# Nanobody substitutions against an Acinetobacter phage protein

A tyrosine on a helix, met by two aromatic rings of the starting nanobody, marks this site on an Acinetobacter phage protein. The site also offers methionines, leucines and several acidic side chains. Every structure and binding outcome here is computed, and none is measured.

Target sequence: MKITLLEVQKVFTDMLNHRISREQAEAWAATKMNALDNNELFFDPATTEDLLWEAVLYLSGIGLKIAPDKYMENEDGIKEMFDSYWN

Starting nanobody: QLQLVESGGGLVQAGGSMRLSCAASGTISGYWMGWHRQAPGKQRELVARIFRGGTFYDDSVKGRFTISRDNTKNTVYLQMNSLKVEDTAVYYCAAVGRYGHGGGGFALYWGQGTQVTVSS

Co-folded model of the target and the binder:
């Protein structure tokens, strides 16, 4: 399984444009984490490993809630992170 | 399991400054670290967070509060300047990160909170 910056960018833009839920972005991240644990995840190019893995870690908690109707991170926070590191 | 302990809260006059600390029981490198607050009769809200070097602030505190981390001390700080009565709340430190290898999942860790009271 490969991971690229373009794929990460698509997950962020799809989430920010409400084409996917935060929970769907979490599921995408969980798939990448499971692939890494099975030695089946490859970063393309390999030099982007740290950058792309930080995106996986960030998105893996993006659906966490502090109350039933309130996410821990708000949409402005997500946009700022995306623009700073992966856009 | 990561444990978080907040300190530095107390009573301060409006216009004053205060620094909160959140000491973690283990490495916080790579963790999403944040400060939330809960005022009487209100829901808990995100005040600030730091992930890698990226920071975010709620509009109500922007320009007055600064979040920072010291990974060598496993500590996160919230510097609060120009405090207002409206900043009165219990302040909670939060961490989000992986607690196990691979499929072990993610955990959200909370401290017990520290009271900040701003008097006019």
């Amino acid at each position: 399984m490969k991971i690229t910056l373009l794929e990460v960018q698509k997950v962020f833009t799809d989430m920010l444009n409400h084409r996917i839920s935060r929970e769907q972005a979490e599921a995408w991240a969980a798939t990448k984490m499971n692939a890494l644990d099975n030695n089946e995840l490859f970063f393309d190019p390999a030099t982007t490993e740290d950058l792309l893995w930080e995106a996986v870690l960030y998105l893996s908690g993006i659906g966490l809630k502090i109350a039933p109707d309130k996410y821990m991170e708000n949409e402005d926070g997500i946009k700022e992170m995306f623009d700073s590191y992966w856009n | 399991q990561l444990q978080l302990v907040e300190s530095g809260g107390g009573l301060v006059q409006a216009g004053g400054s205060m620094r909160l600390s959140c000491a973690a029981s283990g490495t916080i490198s790579g963790y999403w670290m944040g400060w939330h607050r809960q005022a009487p009769g209100k829901q808990r809200e995100l005040v600030a967070r730091i992930f890698r070097g990226g920071t975010f602030y709620d509009d109500s505190v922007k320009g007055r509060f600064t979040i920072s981390r010291d990974n060598t001390k496993n500590t996160v700080y919230l510097q609060m300047n120009s405090l207002k009565v409206e900043d009165t709340a219990v302040y909670y430190c939060a961490a989000v990160g992986r607690y196990g290898h691979g499929g072990g999942g993610f955990a959200l860790y909370w401290g017990q909170g520290t009271q900040v009271t701003v008097s006019s």

Numbering is sequential along each chain, and residues belong to the binder unless assigned to the target. The tyrosine is target Y58, and the rings are W32 in CDR1 and F51 in CDR2. Each mutant is built on and compared with the template, the best design so far.

1. In a word, the prediction for R52→G is better, and by a wide margin. The CDR2 arginine rests against target E54, which glycine hardly reaches. Neighboring F51 gains target L57, although H36 and G54 each lose a contact. Removing the side chain may let the loop seat F51 more fully. This mutant becomes the template.

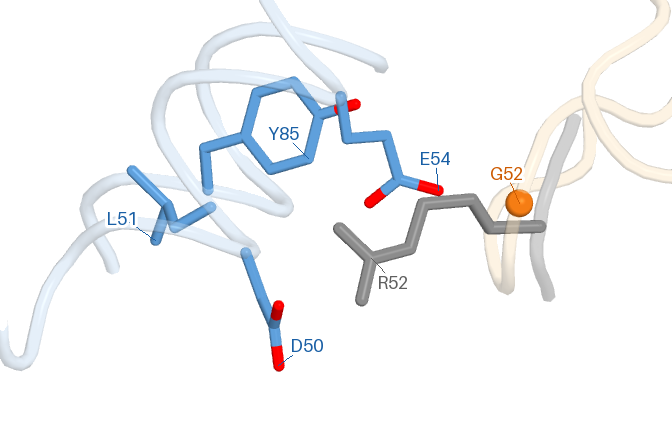
R52→G beside target E54 and Y85, with the old side chain in gray, the new residue in orange and target residues in blue. The close-ups each come from a single predicted structure, whose polar contacts are dashed; some don't hold up in repeat predictions, and the text doesn't count them.

2. What F51→Y + L108→I does to predicted binding is weaken it sharply. Y51 hydrogen-bonds to target E54 but gives up target L57, while I108 in CDR3 picks up target L64. W32, V96 and F106 all lose packing. The hydroxyl may shift the ring out of place, though the two substitutions cannot be separated here.

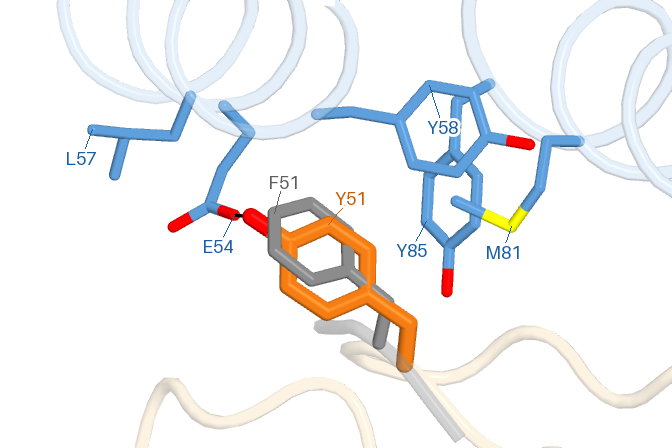
F51→Y among target E54, L57, Y58 and M81.

3. F51→W + F56→T makes modelled binding much weaker. In the template, F51 sits against target E54, L57, Y58 and M81, and F56, also in CDR2, covers target N74, D76 and G77. The mutant cannot be placed reliably, so crowding by the larger ring and loss of the other ring are both possible causes.

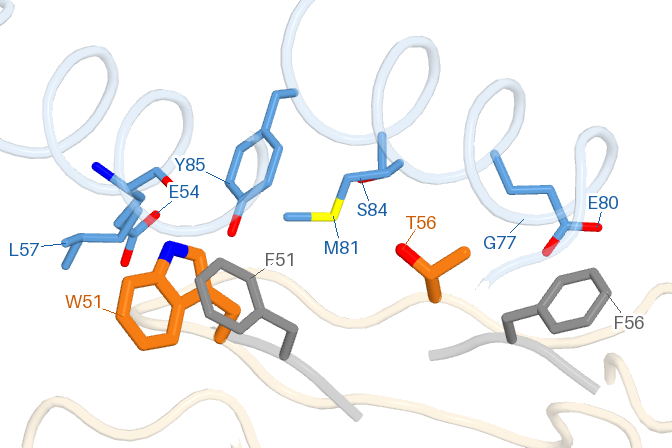
F51→W + F56→T with target E54, L57, G77 and M81.

4. I'd call V96→P + L108→M, both in CDR3, a predicted loser for binding the target. Proline keeps valine's contact with target L64 but drops target M72, while M108 reaches both. R98 loses target M33 and its salt bridge to target D37, and W32 leaves target Y58, suggesting a wider shift of the loops.

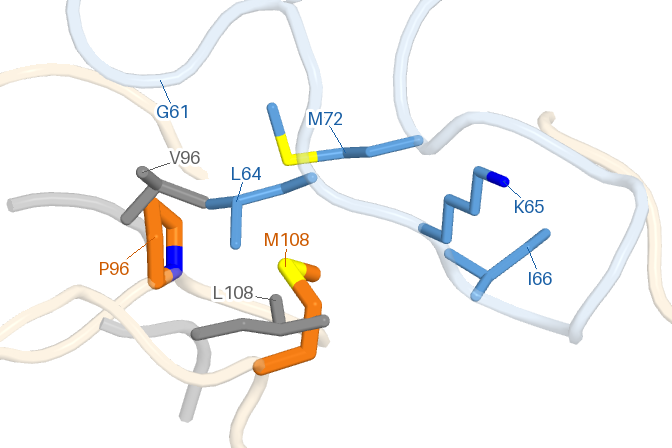
V96→P + L108→M near target L64, I66 and M72.

5. Summed up briefly, F51→N + T55→K is computed to be far worse. F51 has broad packing in the template, whereas T55 only grazes target E80. No dependable bound arrangement emerges. A small polar amide probably replaces the ring poorly, but the lysine may contribute too.

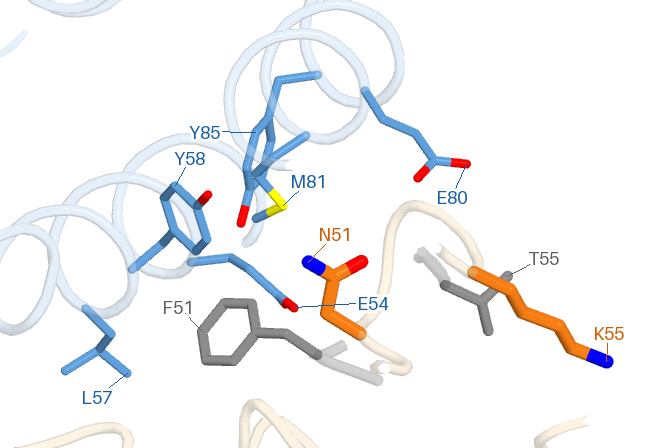
F51→N + T55→K with target L57, Y58, E80 and M81.

6. What W32→F does to expected binding is weaken it greatly. Tryptophan lies against target Y58 and M72, and with phenylalanine the model finds no convincing placement. Keeping an aromatic ring is apparently not enough, and there are no trustworthy new contacts to explain why.

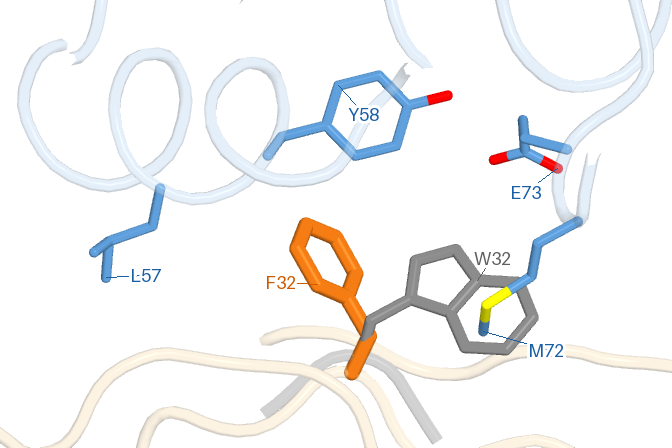
W32→F beside target Y58, M72 and E73.

7. G52→L makes predicted binding weaker. Leucine leans on target E54, as arginine does, and restores the backbone hydrogen bond from G54 to target Y85. However, F51, W32 and F106 lose target E54, Y58 and L57, respectively. Both bulky residues trail glycine, which suggests that a side chain here costs more nearby packing than it supplies.

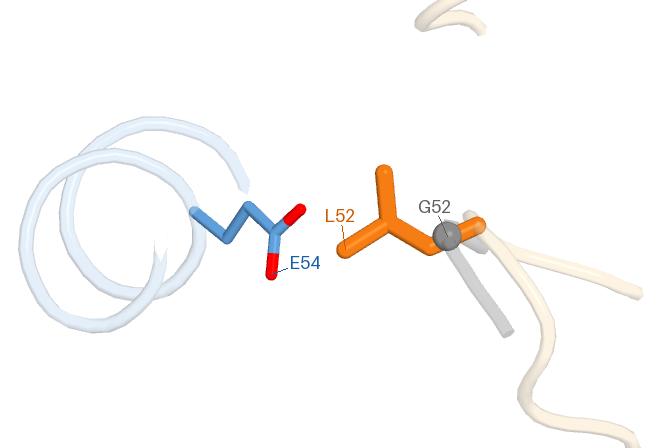
G52→L next to target E54.

8. I'd call R49→K + F56→W a heavy loser in the predictions. R49, in CDR2, forms a salt bridge with target E73, hydrogen-bonds to the backbone of target G77 and touches target M81. The mutant's position is uncertain. Lysine keeps the charge but lacks arginine's reach and spread of hydrogen-bond donors, and tryptophan may be too large at 56.

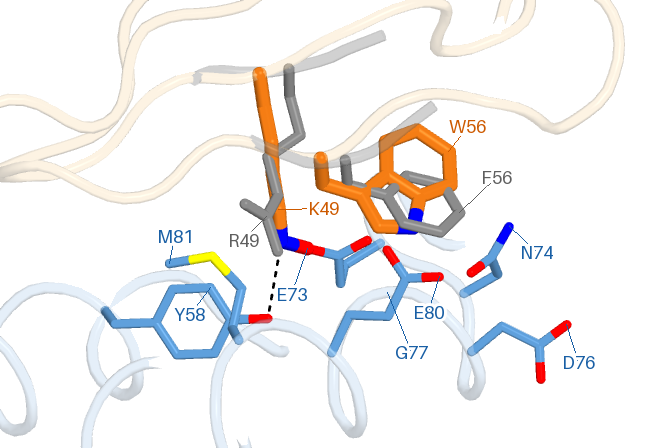
R49→K + F56→W with target E73, N74, G77 and M81.

9. The word for F51→R is worse, with a large predicted drop. The model no longer settles on a complex. Although target E54 offers an opposite charge, a flexible cation seems a poor substitute for a ring against target L57, Y58 and M81.

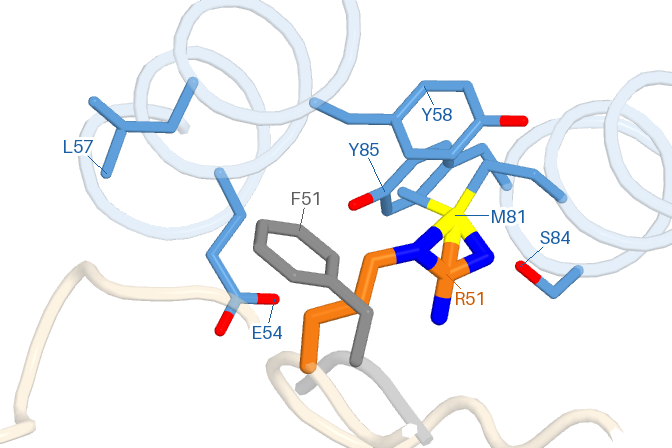
F51→R among target E54, L57, Y58 and M81.

10. What A107→R does to modelled binding is strengthen it. The CDR3 alanine has no consistent target contact, and arginine only brushes target L64, while W32 gains packing against target E73. A positive charge may suit this acidic site, but no new salt bridge appears, and the contacts explain little. R107 joins the template.

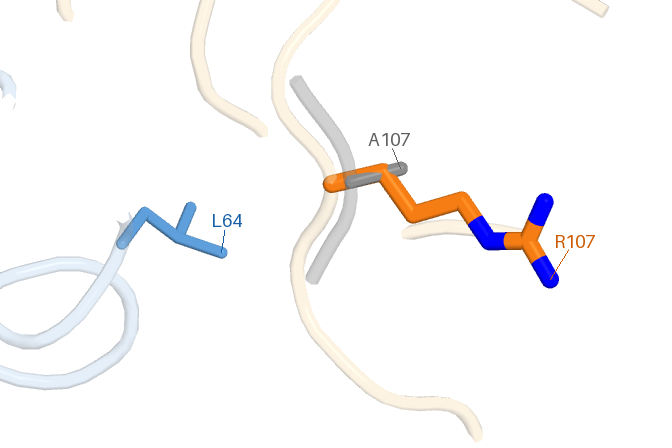
A107→R near target L64.

11. F51→W makes computed binding far weaker. Phenylalanine's fit against target E54, L57, Y58 and M81 gives way to an unresolved interface. Tryptophan is thus unfavorable even with F56 intact, probably because its double ring is too large for the space.

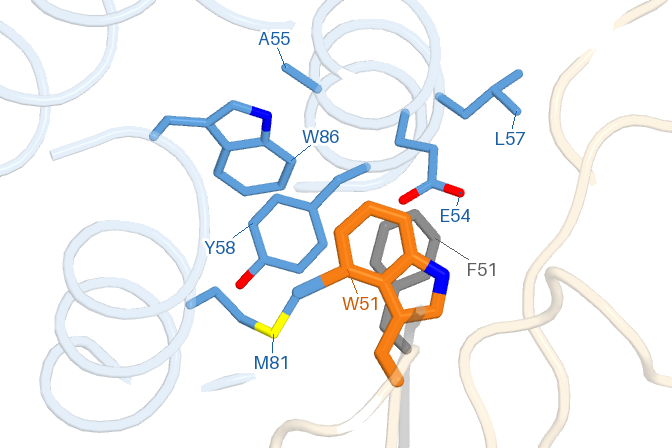
F51→W among target E54, L57, Y58 and M81.

12. I'd call W32→Q neutral for predicted binding. Tryptophan contacts target Y58, M72 and E73 and hydrogen-bonds to the last, whereas glutamine only skims them. Gains elsewhere may compensate: H36 meets target I66, F56 reaches target E80, and K62 forms a salt bridge with that same glutamate. The template keeps W32.

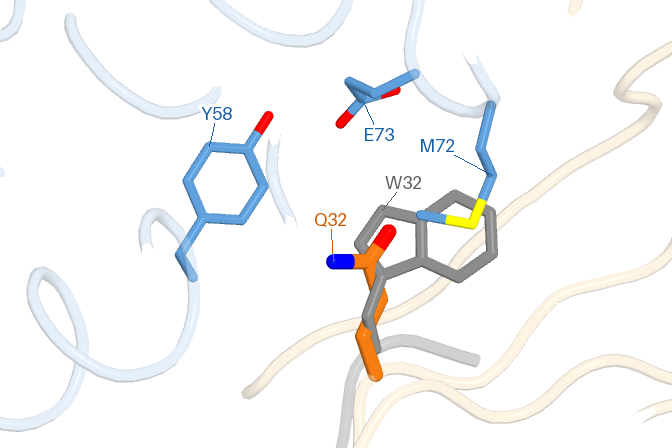
W32→Q beside target Y58, M72 and E73.

13. In short, R49→Y is predicted to be much worse. In this template, arginine pairs with target E73 and E80 and donates a hydrogen bond to the backbone of target G77. The mutant has no credible docking, plausibly because neutral tyrosine cannot balance those acids.

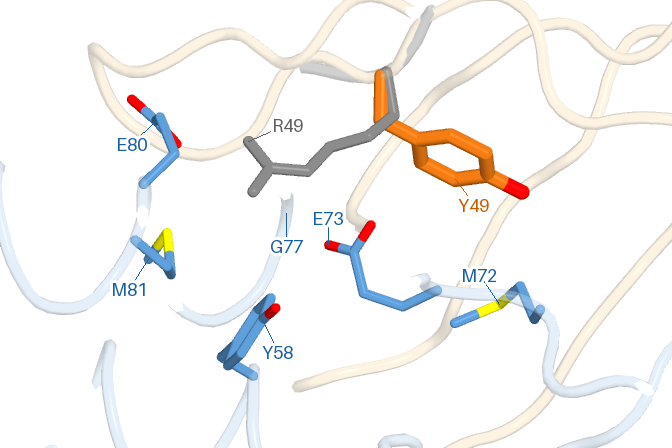
R49→Y, overlaid on the template's pose, with target E73, G77 and E80.

14. What R49→N does to computed binding is weaken it severely. Again the complex is poorly defined. Asparagine can donate hydrogen bonds, but it is short and uncharged, so polarity alone seems unable to replace the salt bridges to target E73 and E80.

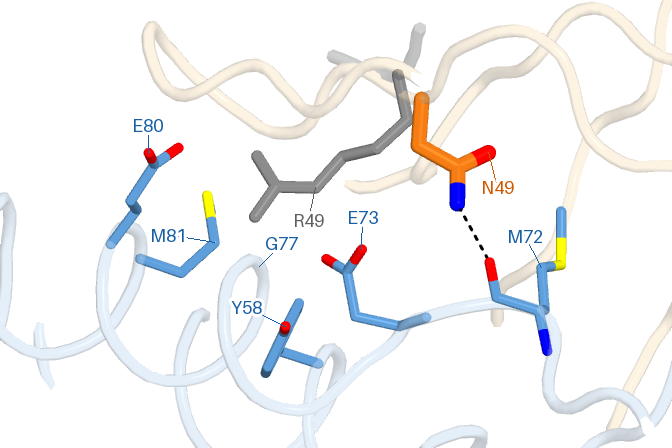
R49→N with target E73, G77 and E80.

15. F56→S makes expected binding much weaker. Serine loses target N74 and scarcely meets target D76 and G77. F106 gains target G61, but D59 now sits close to the like charge of target D76. The ring probably works as a flat cover over the surface that the target's glycine leaves open.

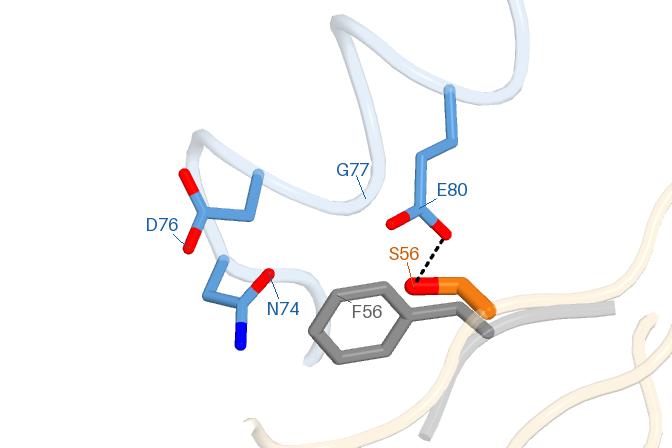
F56→S over target N74, D76 and G77.

16. I'd call V96→F a loser for modelled binding. The ring keeps target L64 and M72 and adds target S60 and G61, while W32 loses target Y58 and E73. The extra bulk may displace its neighbors, although the neutral W32→Q result cautions against blaming W32's losses alone.

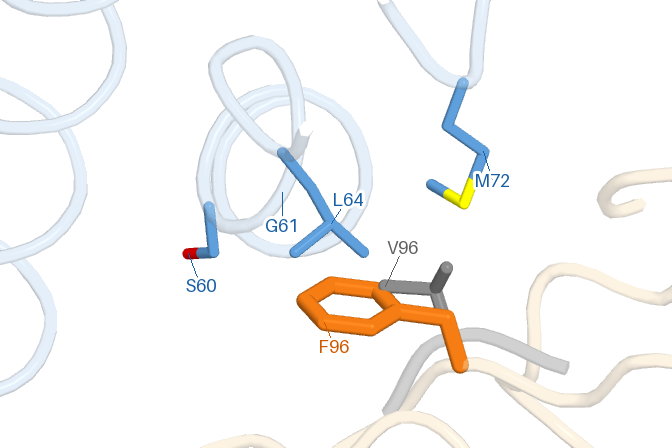
V96→F among target S60, G61, L64 and M72.

17. If I had to sum up the prediction for G53→E + L108→I in a word, it'd be better. Position 53 in CDR2 trades its backbone hydrogen bond to target Y85 for a glancing contact. I108 keeps target M72 and adds target L64, H36 gains target I66, and F106 loses target L57. Fuller packing on the target's hydrophobic loop may be the reason, but neither substitution is tested alone. Both are carried forward.

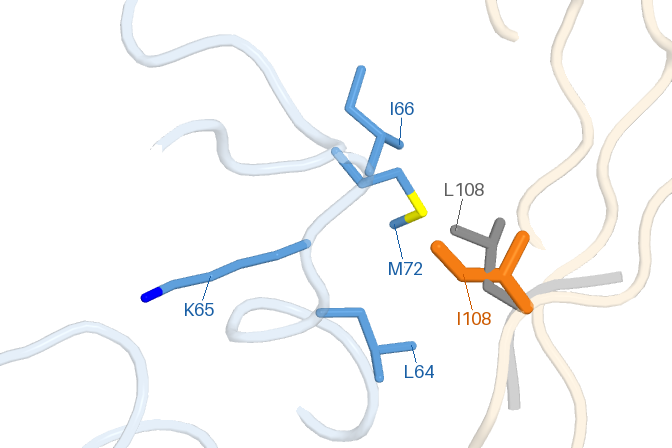
L108→I beside target L64, I66 and M72.

The best design overall carries R52→G + G53→E + A107→R + L108→I. It is predicted to bind far better than the start, with a confidently modelled interface.

Final sequence: QLQLVESGGGLVQAGGSMRLSCAASGTISGYWMGWHRQAPGKQRELVARIFGEGTFYDDSVKGRFTISRDNTKNTVYLQMNSLKVEDTAVYYCAAVGRYGHGGGGFRIYWGQGTQVTVSS

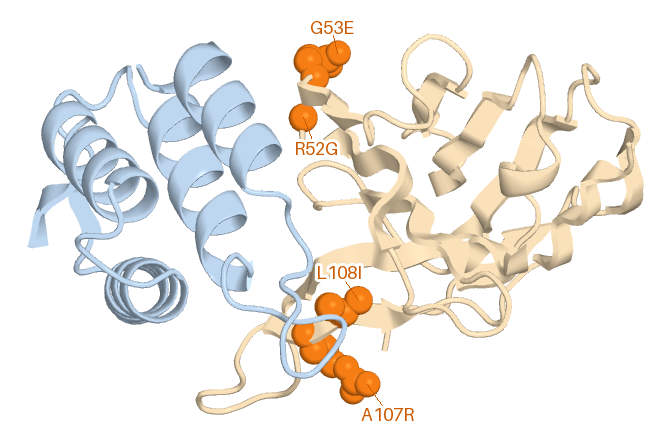
The whole final complex, with the target in pale blue, the binder in pale orange and side chains that differ from the start as orange spheres.

The predictions favor an interface anchored by CDR2. Position 49 wants arginine, facing target E73 and the backbone of target G77. Position 51 wants phenylalanine against target L57, Y58 and M81, with glycine beside it at 52. Position 56 wants a flat phenyl ring over target N74, D76 and G77.

On the target's loop, the predictions favor medium-sized, branched hydrophobic side chains: V96 and I108 against target L64 and M72, with framework H36 and W110 on target I66. R98 pairs with target D37 and shares target M33 with F106. Arginine is preferred to alanine at 107, and position 32 accepts tryptophan or glutamine but not phenylalanine.

The changes to avoid, by these predictions, are removing the charge at 49, putting a larger or more polar residue at 51, shrinking 56, and adding bulk at 52 or 96.